Q: The target is housefly glutathione S-transferase 2: MDFYYLPLSAPCRSVIMTAKALGIELNKKLLNLFEGEHLKPEFLKINPQHTIPTLVDNGFAMWESRAIMVYLVEKYGKQNDPLYPSCPKKRALINQRLYFDMGTLWKSYADYTYPQFRENKPADPELFKKFESALEFLNIFLSQSKYAAGETMTLADLAILASVSTFDVVQMDLSKYEHILRWYNMLKDTAPGAAENWAGCLEMKKYFKK

The starting minibinder, our first reference, has 90 residues: MKTLMERVNEIMSGELMPPGEPFTADRFARQLQMLLDLLRADSSLSPEEAQDVIPSLEQQVFFFFMEPGDFDMEIEELLREIKAELEKLL

The two are predicted to dock like this:
Amino acid sequence: MDFYYLPLSAPCRSVIMTAKALGIELNKKLLNLFEGEHLKPEFLKINPQHTIPTLVDNGFAMWESRAIMVYLVEKYGKQNDPLYPSCPKKRALINQRLYFDMGTLWKSYADYTYPQFRENKPADPELFKKFESALEFLNIFLSQSKYAAGETMTLADLAILASVSTFDVVQMDLSKYEHILRWYNMLKDTAPGAAENWAGCLEMKKYFKK
Amino acid sequence: MKTLMERVNEIMSGELMPPGEPFTADRFARQLQMLLDLLRADSSLSPEEAQDVIPSLEQQVFFFFMEPGDFDMEIEELLREIKAELEKLL
């Protein structure tokens, strides 16, 4: 199956870690965003939103990393796979954490950081407060269970690990979030695909010179 | 009197764009075209200054392309042309 990606992208790394956890191989196709390859007609026919990651599995094209992660577990995982169990309450909590990662945790980080580097704007303290609020919510979730969505590792942990490892490599201060640090130190070197995730973080660091 | 580097920084920060104009592909392309025109007209940057502009410019383009948004293939071409002008100074 073809996987259009860039290793510095946190959403792409979460899919890679999911594939590693499942023991499946992706035909990785690097998209050079600096050359606008995501905007060329041949890619727009696959994904009109021109985003990465994009997966093509035997003619079935899809995007949105968190949807791809669920698709991969449902199609290629074990029956009742622990990454995404069949229990409706467990699935609901995992989905809630995936949407939290997308719409609160990663979004507040991107809203705070991207204008500084895209437009040379100064750091906005109100956007930083929103990012800190997202970290405080994550710390509360991790105070209530060993993993992001319960007592075992799930897709929620892989998605959030890609986000938190990005915060780590760009030297965001995480020192006051003891439950995030406990969880992160447990997973950062041992999660499936952890080495590849960190290598992608180091590529991202090139673009955060301060 | 402004140095060339000060003028480069004004363009890259968007200071010369209309106040309140949203950051769009068209606006960013205009910034890049202004920078290209400036560098073609005046090559007085030091090699050290030219080396500093390249990665800063690449950072702005990278973060522009990381957002879903306007289709503007001119940005990549302008980036190449600006880098070529700066590389002549190295």

What is the site like?

A: The target offers hydrophobic side chains, including L8, L33, F34, L39, Y114, F117 and Y207, alongside charged E35, D111, R118 and E119. All structures and outcomes here are computed, not measured.

Q: Is binding stronger or weaker with F23→R?

A: Weaker, by prediction. Binder loop residue F23 rests against target R118 and E119. Arginine yields no reliable pose, so repulsion from R118 is only a possible cause.

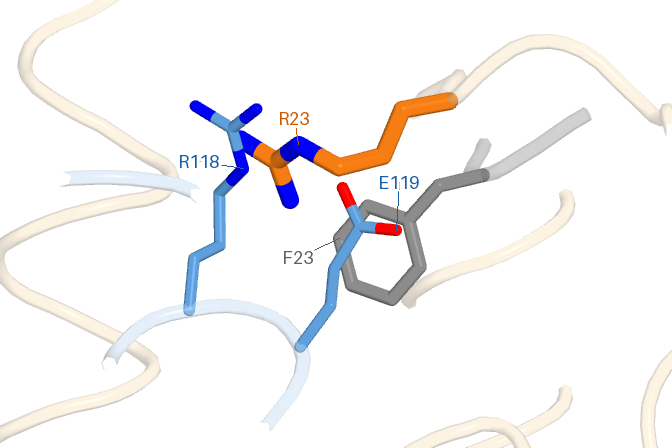
F23→R beside target R118 and E119, with the old side chain gray, the new orange and target residues blue. These views use one predicted model apiece and draw its polar contacts as dashes; the description keeps to bonds found in a majority of the models.

Q: Should E58→L/Q59→I/F71→Y bind worse than the reference?

A: No, it is predicted to bind about equally, in a different pose. On binder helix 3, L58 meets target L33, while I59 keeps Y207 but loses F117. The loop's Y71 hydrogen-bonds to the target backbone at E35 and G36. The reference stays.

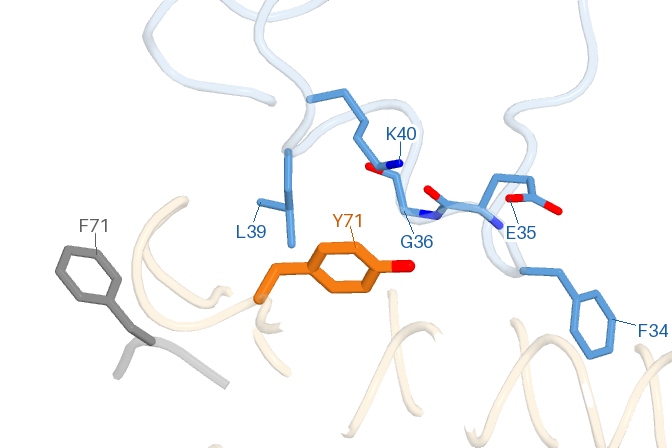
F71→Y near target F34, E35, G36, L39 and K40, with the old binder laid onto the new pose.

Q: What is the net effect of F62→M?

A: A predicted loss in binding. F62, on helix 3, nestles among target L8, F34, M204 and Y207. The variant cannot be placed confidently; a flexible methionine may fill that space less well than a ring.

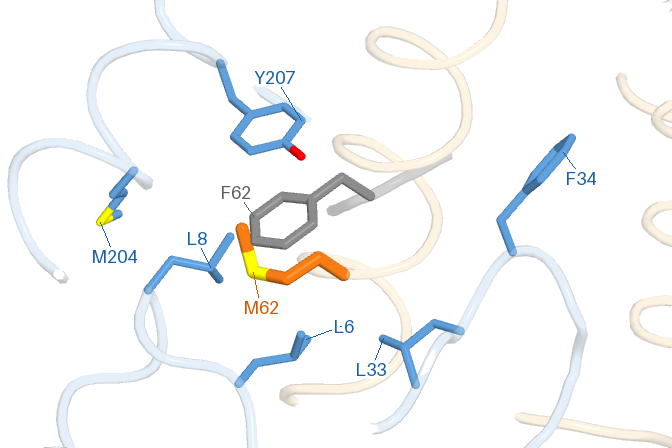
F62→M among target L8, F34, M204 and Y207.

Q: True or false: F64→A/F65→M/D70→Y would favor binding.

A: True, as modelled, and this becomes the reference. On helix 3, A64 still touches target R118, and M65 retains L33, H38 and L39. The loop's Y70 grazes target H50, where D70 had no steady partner. Binder Q59 gains a hydrogen bond to target F117's backbone, but no single mutation can take the credit.

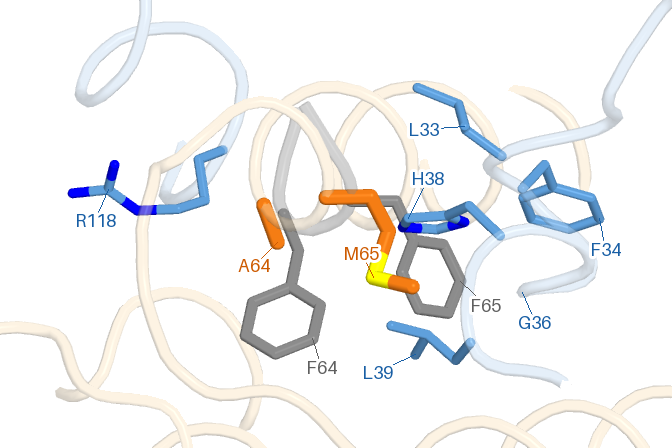
F65→M and F64→A with target L33, H38, L39 and R118.

Q: Stronger or weaker with F23→E/Y70→S/I75→L?

A: Far weaker, the prediction says. In the reference, binder F23 touches target R118, Y70 brushes H50, and I75 on helix 4 meets L39. The variant has no dependable pose to explain the drop, though it again lacks the ring at 23.

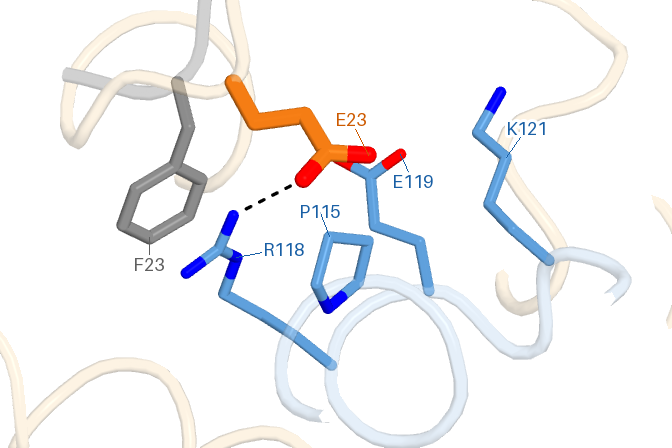
F23→E near target P115, R118, E119 and K121.

Q: Should E76→A bind worse?

A: No, it is predicted to bind far better and becomes the reference. E76, on helix 4, lay against target G36 and K40; alanine only skims F34, E35 and G36. The pose shifts, binder F62 regains target F34, and binder M12's backbone bonds to N120, though some other contacts go. Removing bulk and negative charge near target E35 may let the binder settle better.

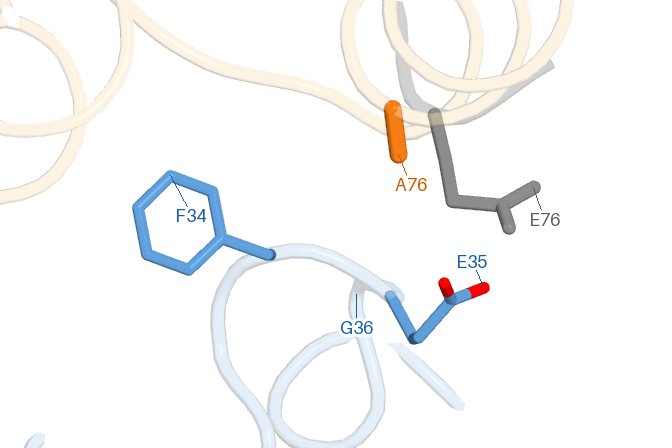
E76→A beside target F34, E35 and G36, with the old binder overlaid on the new pose.

Q: What net effect does S13→N have?

A: Essentially none is predicted, so the reference stands. S13, on helix 1, lightly touches target E119 and N120. Asparagine hydrogen-bonds to N120, but binder M12 loses its own bond there, perhaps an even trade.

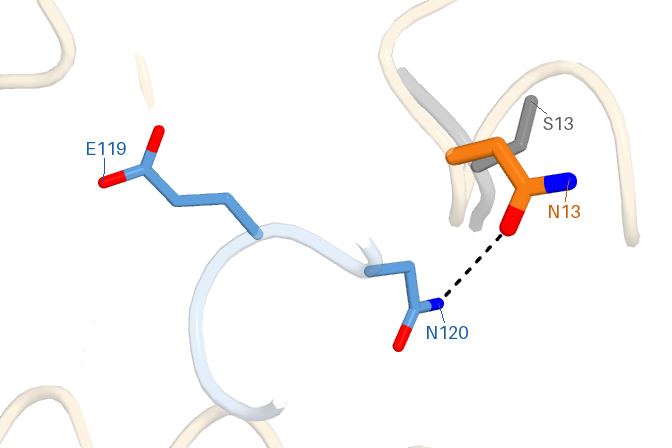
S13→N with target E119 and N120.

Q: True or false: E67→V would favor binding.

A: False; it is expected to disfavor binding. Binder loop residue E67 leans on target Y114 and forms a salt bridge with R118, while valine scarcely reaches either. Those interactions apparently outweigh having target D111's like charge nearby.

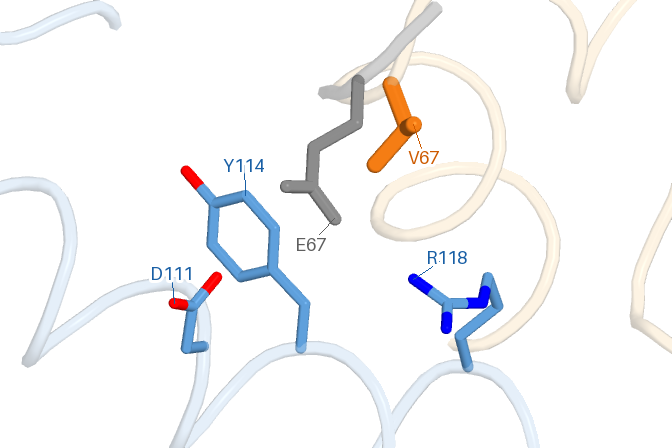
E67→V with target D111, Y114 and R118.

Q: Is Q59→R/Y70→V/M73→E stronger or weaker?

A: Far weaker, as computed. Binder R59 keeps glutamine's contacts with target F117 and Y207. However, V70 loses tyrosine's contact with R118, and E73 on helix 4 hardly reaches G36 and L39, where methionine rested. A charge probably suits that leucine poorly, though the mutations are not separated.

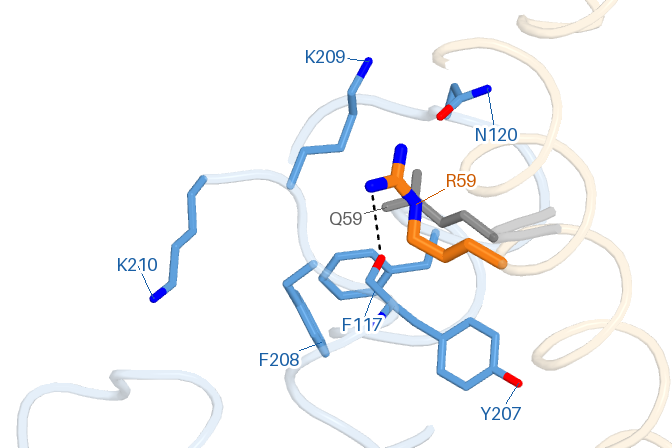
Q59→R near target F117, N120 and Y207.

Q: Should M65→A/E67→D/D72→S bind worse than the reference?

A: Yes, worse by prediction. Binder A65 keeps target F34 but loses L33, and D67 loses the R118 salt bridge. Loop position 72 grazes target L39 either way. The shorter side chains at 65 and 67 plausibly lack reach, even though aspartate preserves the charge.

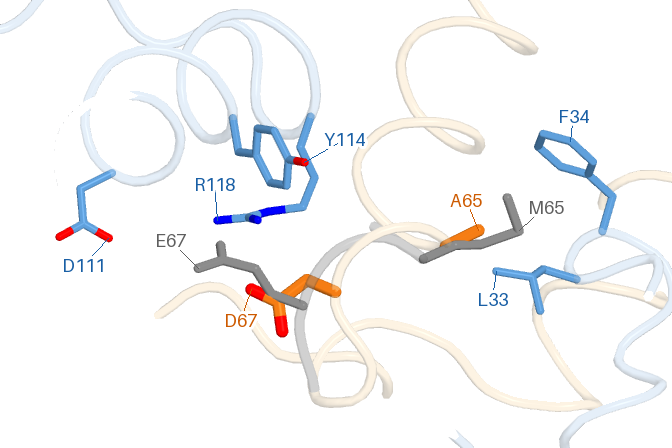
E67→D and M65→A with target L33, F34, Y114 and R118.

Q: What is the net effect of E58→W/M65→L/E67→I?

A: A large predicted loss. Binder W58 makes fuller contact with target F34, but L65 loses L33, and I67 keeps Y114 without bridging to R118. The missing salt bridge again seems a likely contributor.

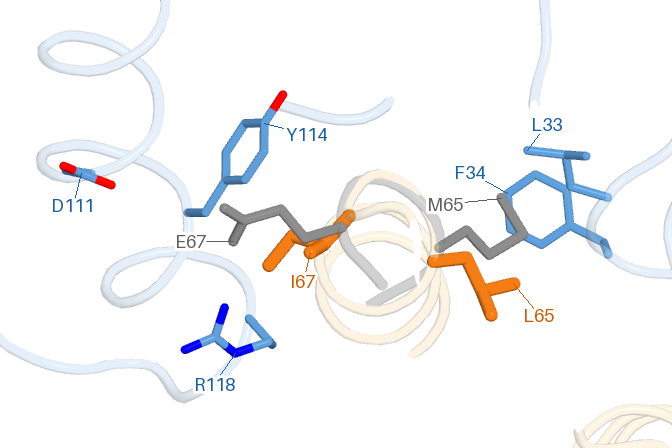
E67→I and M65→L with target L33, F34, Y114 and R118.

Q: True or false: P55→D/D72→S/L79→R would favor binding.

A: True, though the predicted gain is slight; this becomes the reference. On helix 4, R79 keeps leucine's contact with target F34 and adds a salt bridge to E35. Binder D55 loses proline's faint touch on K210, and S72 still skims L39. Arginine's long chain and charged tip may explain the gain, but no variant isolates it.

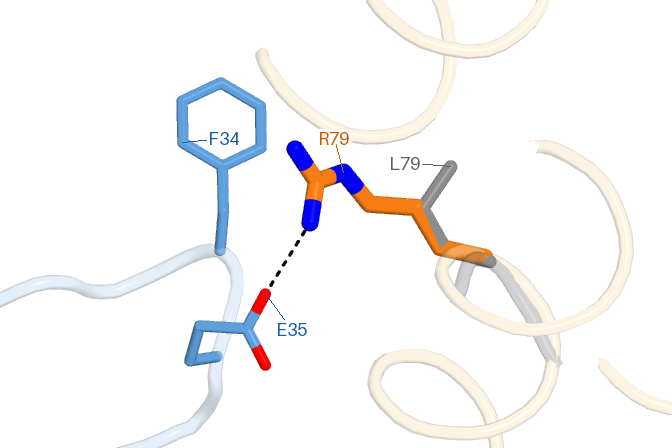
L79→R beside target F34 and E35.

Q: Stronger or weaker with F23→Y?

A: Neither; predicted binding is about equal, so F23 stays. Tyrosine keeps the ring against target R118 and E119. It hydrogen-bonds to R118's backbone while binder Q60 stops doing so, which may cancel any benefit.

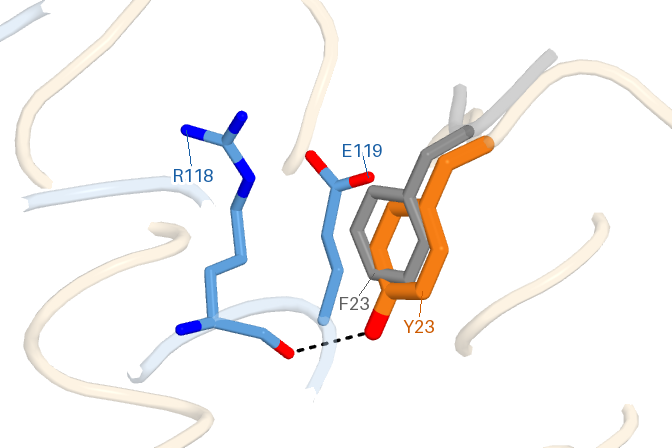
F23→Y with target R118 and E119.

Q: Should F23→H/E67→Y/F71→Y bind worse?

A: Yes, it is modelled as worse than the reference. Binder H23 keeps target R118 and E119, but Y67 retains Y114 without the salt bridge. Y71 bonds to target F34's backbone while giving up L33 and L39. Either loss could contribute.

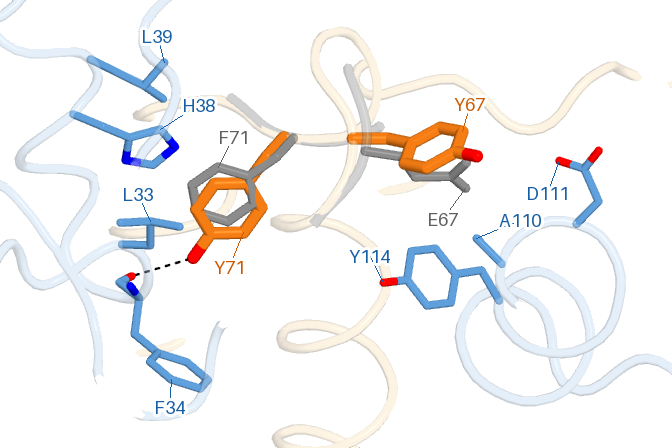
F71→Y and E67→Y near target L33, F34, H38, L39 and Y114.

Q: Which design ranks best overall?

A: The one carrying P55→D/F64→A/F65→M/D70→Y/D72→S/E76→A/L79→R, predicted to bind far better than the start, with a confidently modelled interface: MKTLMERVNEIMSGELMPPGEPFTADRFARQLQMLLDLLRADSSLSPEEAQDVIDSLEQQVFFAMMEPGYFSMEIAELRREIKAELEKLL

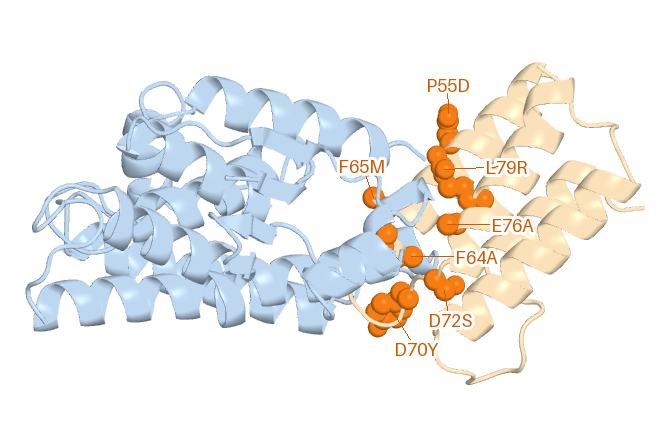
The final complex, with the target pale blue, the binder pale orange and side chains that differ from the start as orange spheres.

Q: What does this target want from a binder?

A: The predictions favor a hydrophobic center on helix 3: F62 against target L8, F34, M204 and Y207, and M65 against L33 and F34. Binder F63, never varied, lies against Y114, F117, R118 and F208. In the loops, they favor phenylalanine or tyrosine at 23 and glutamate at 67, both facing target R118, with F71 covering L33 and L39. On helix 4, they favor small, neutral alanine at 76 and, more tentatively, methionine at 73 and arginine at 79 near target E35.

They argue against a charge at binder position 23, methionine at 62, glutamate at 76, and shortening or neutralizing E67. Added hydrogen bonds bring little predicted benefit when they displace existing ones.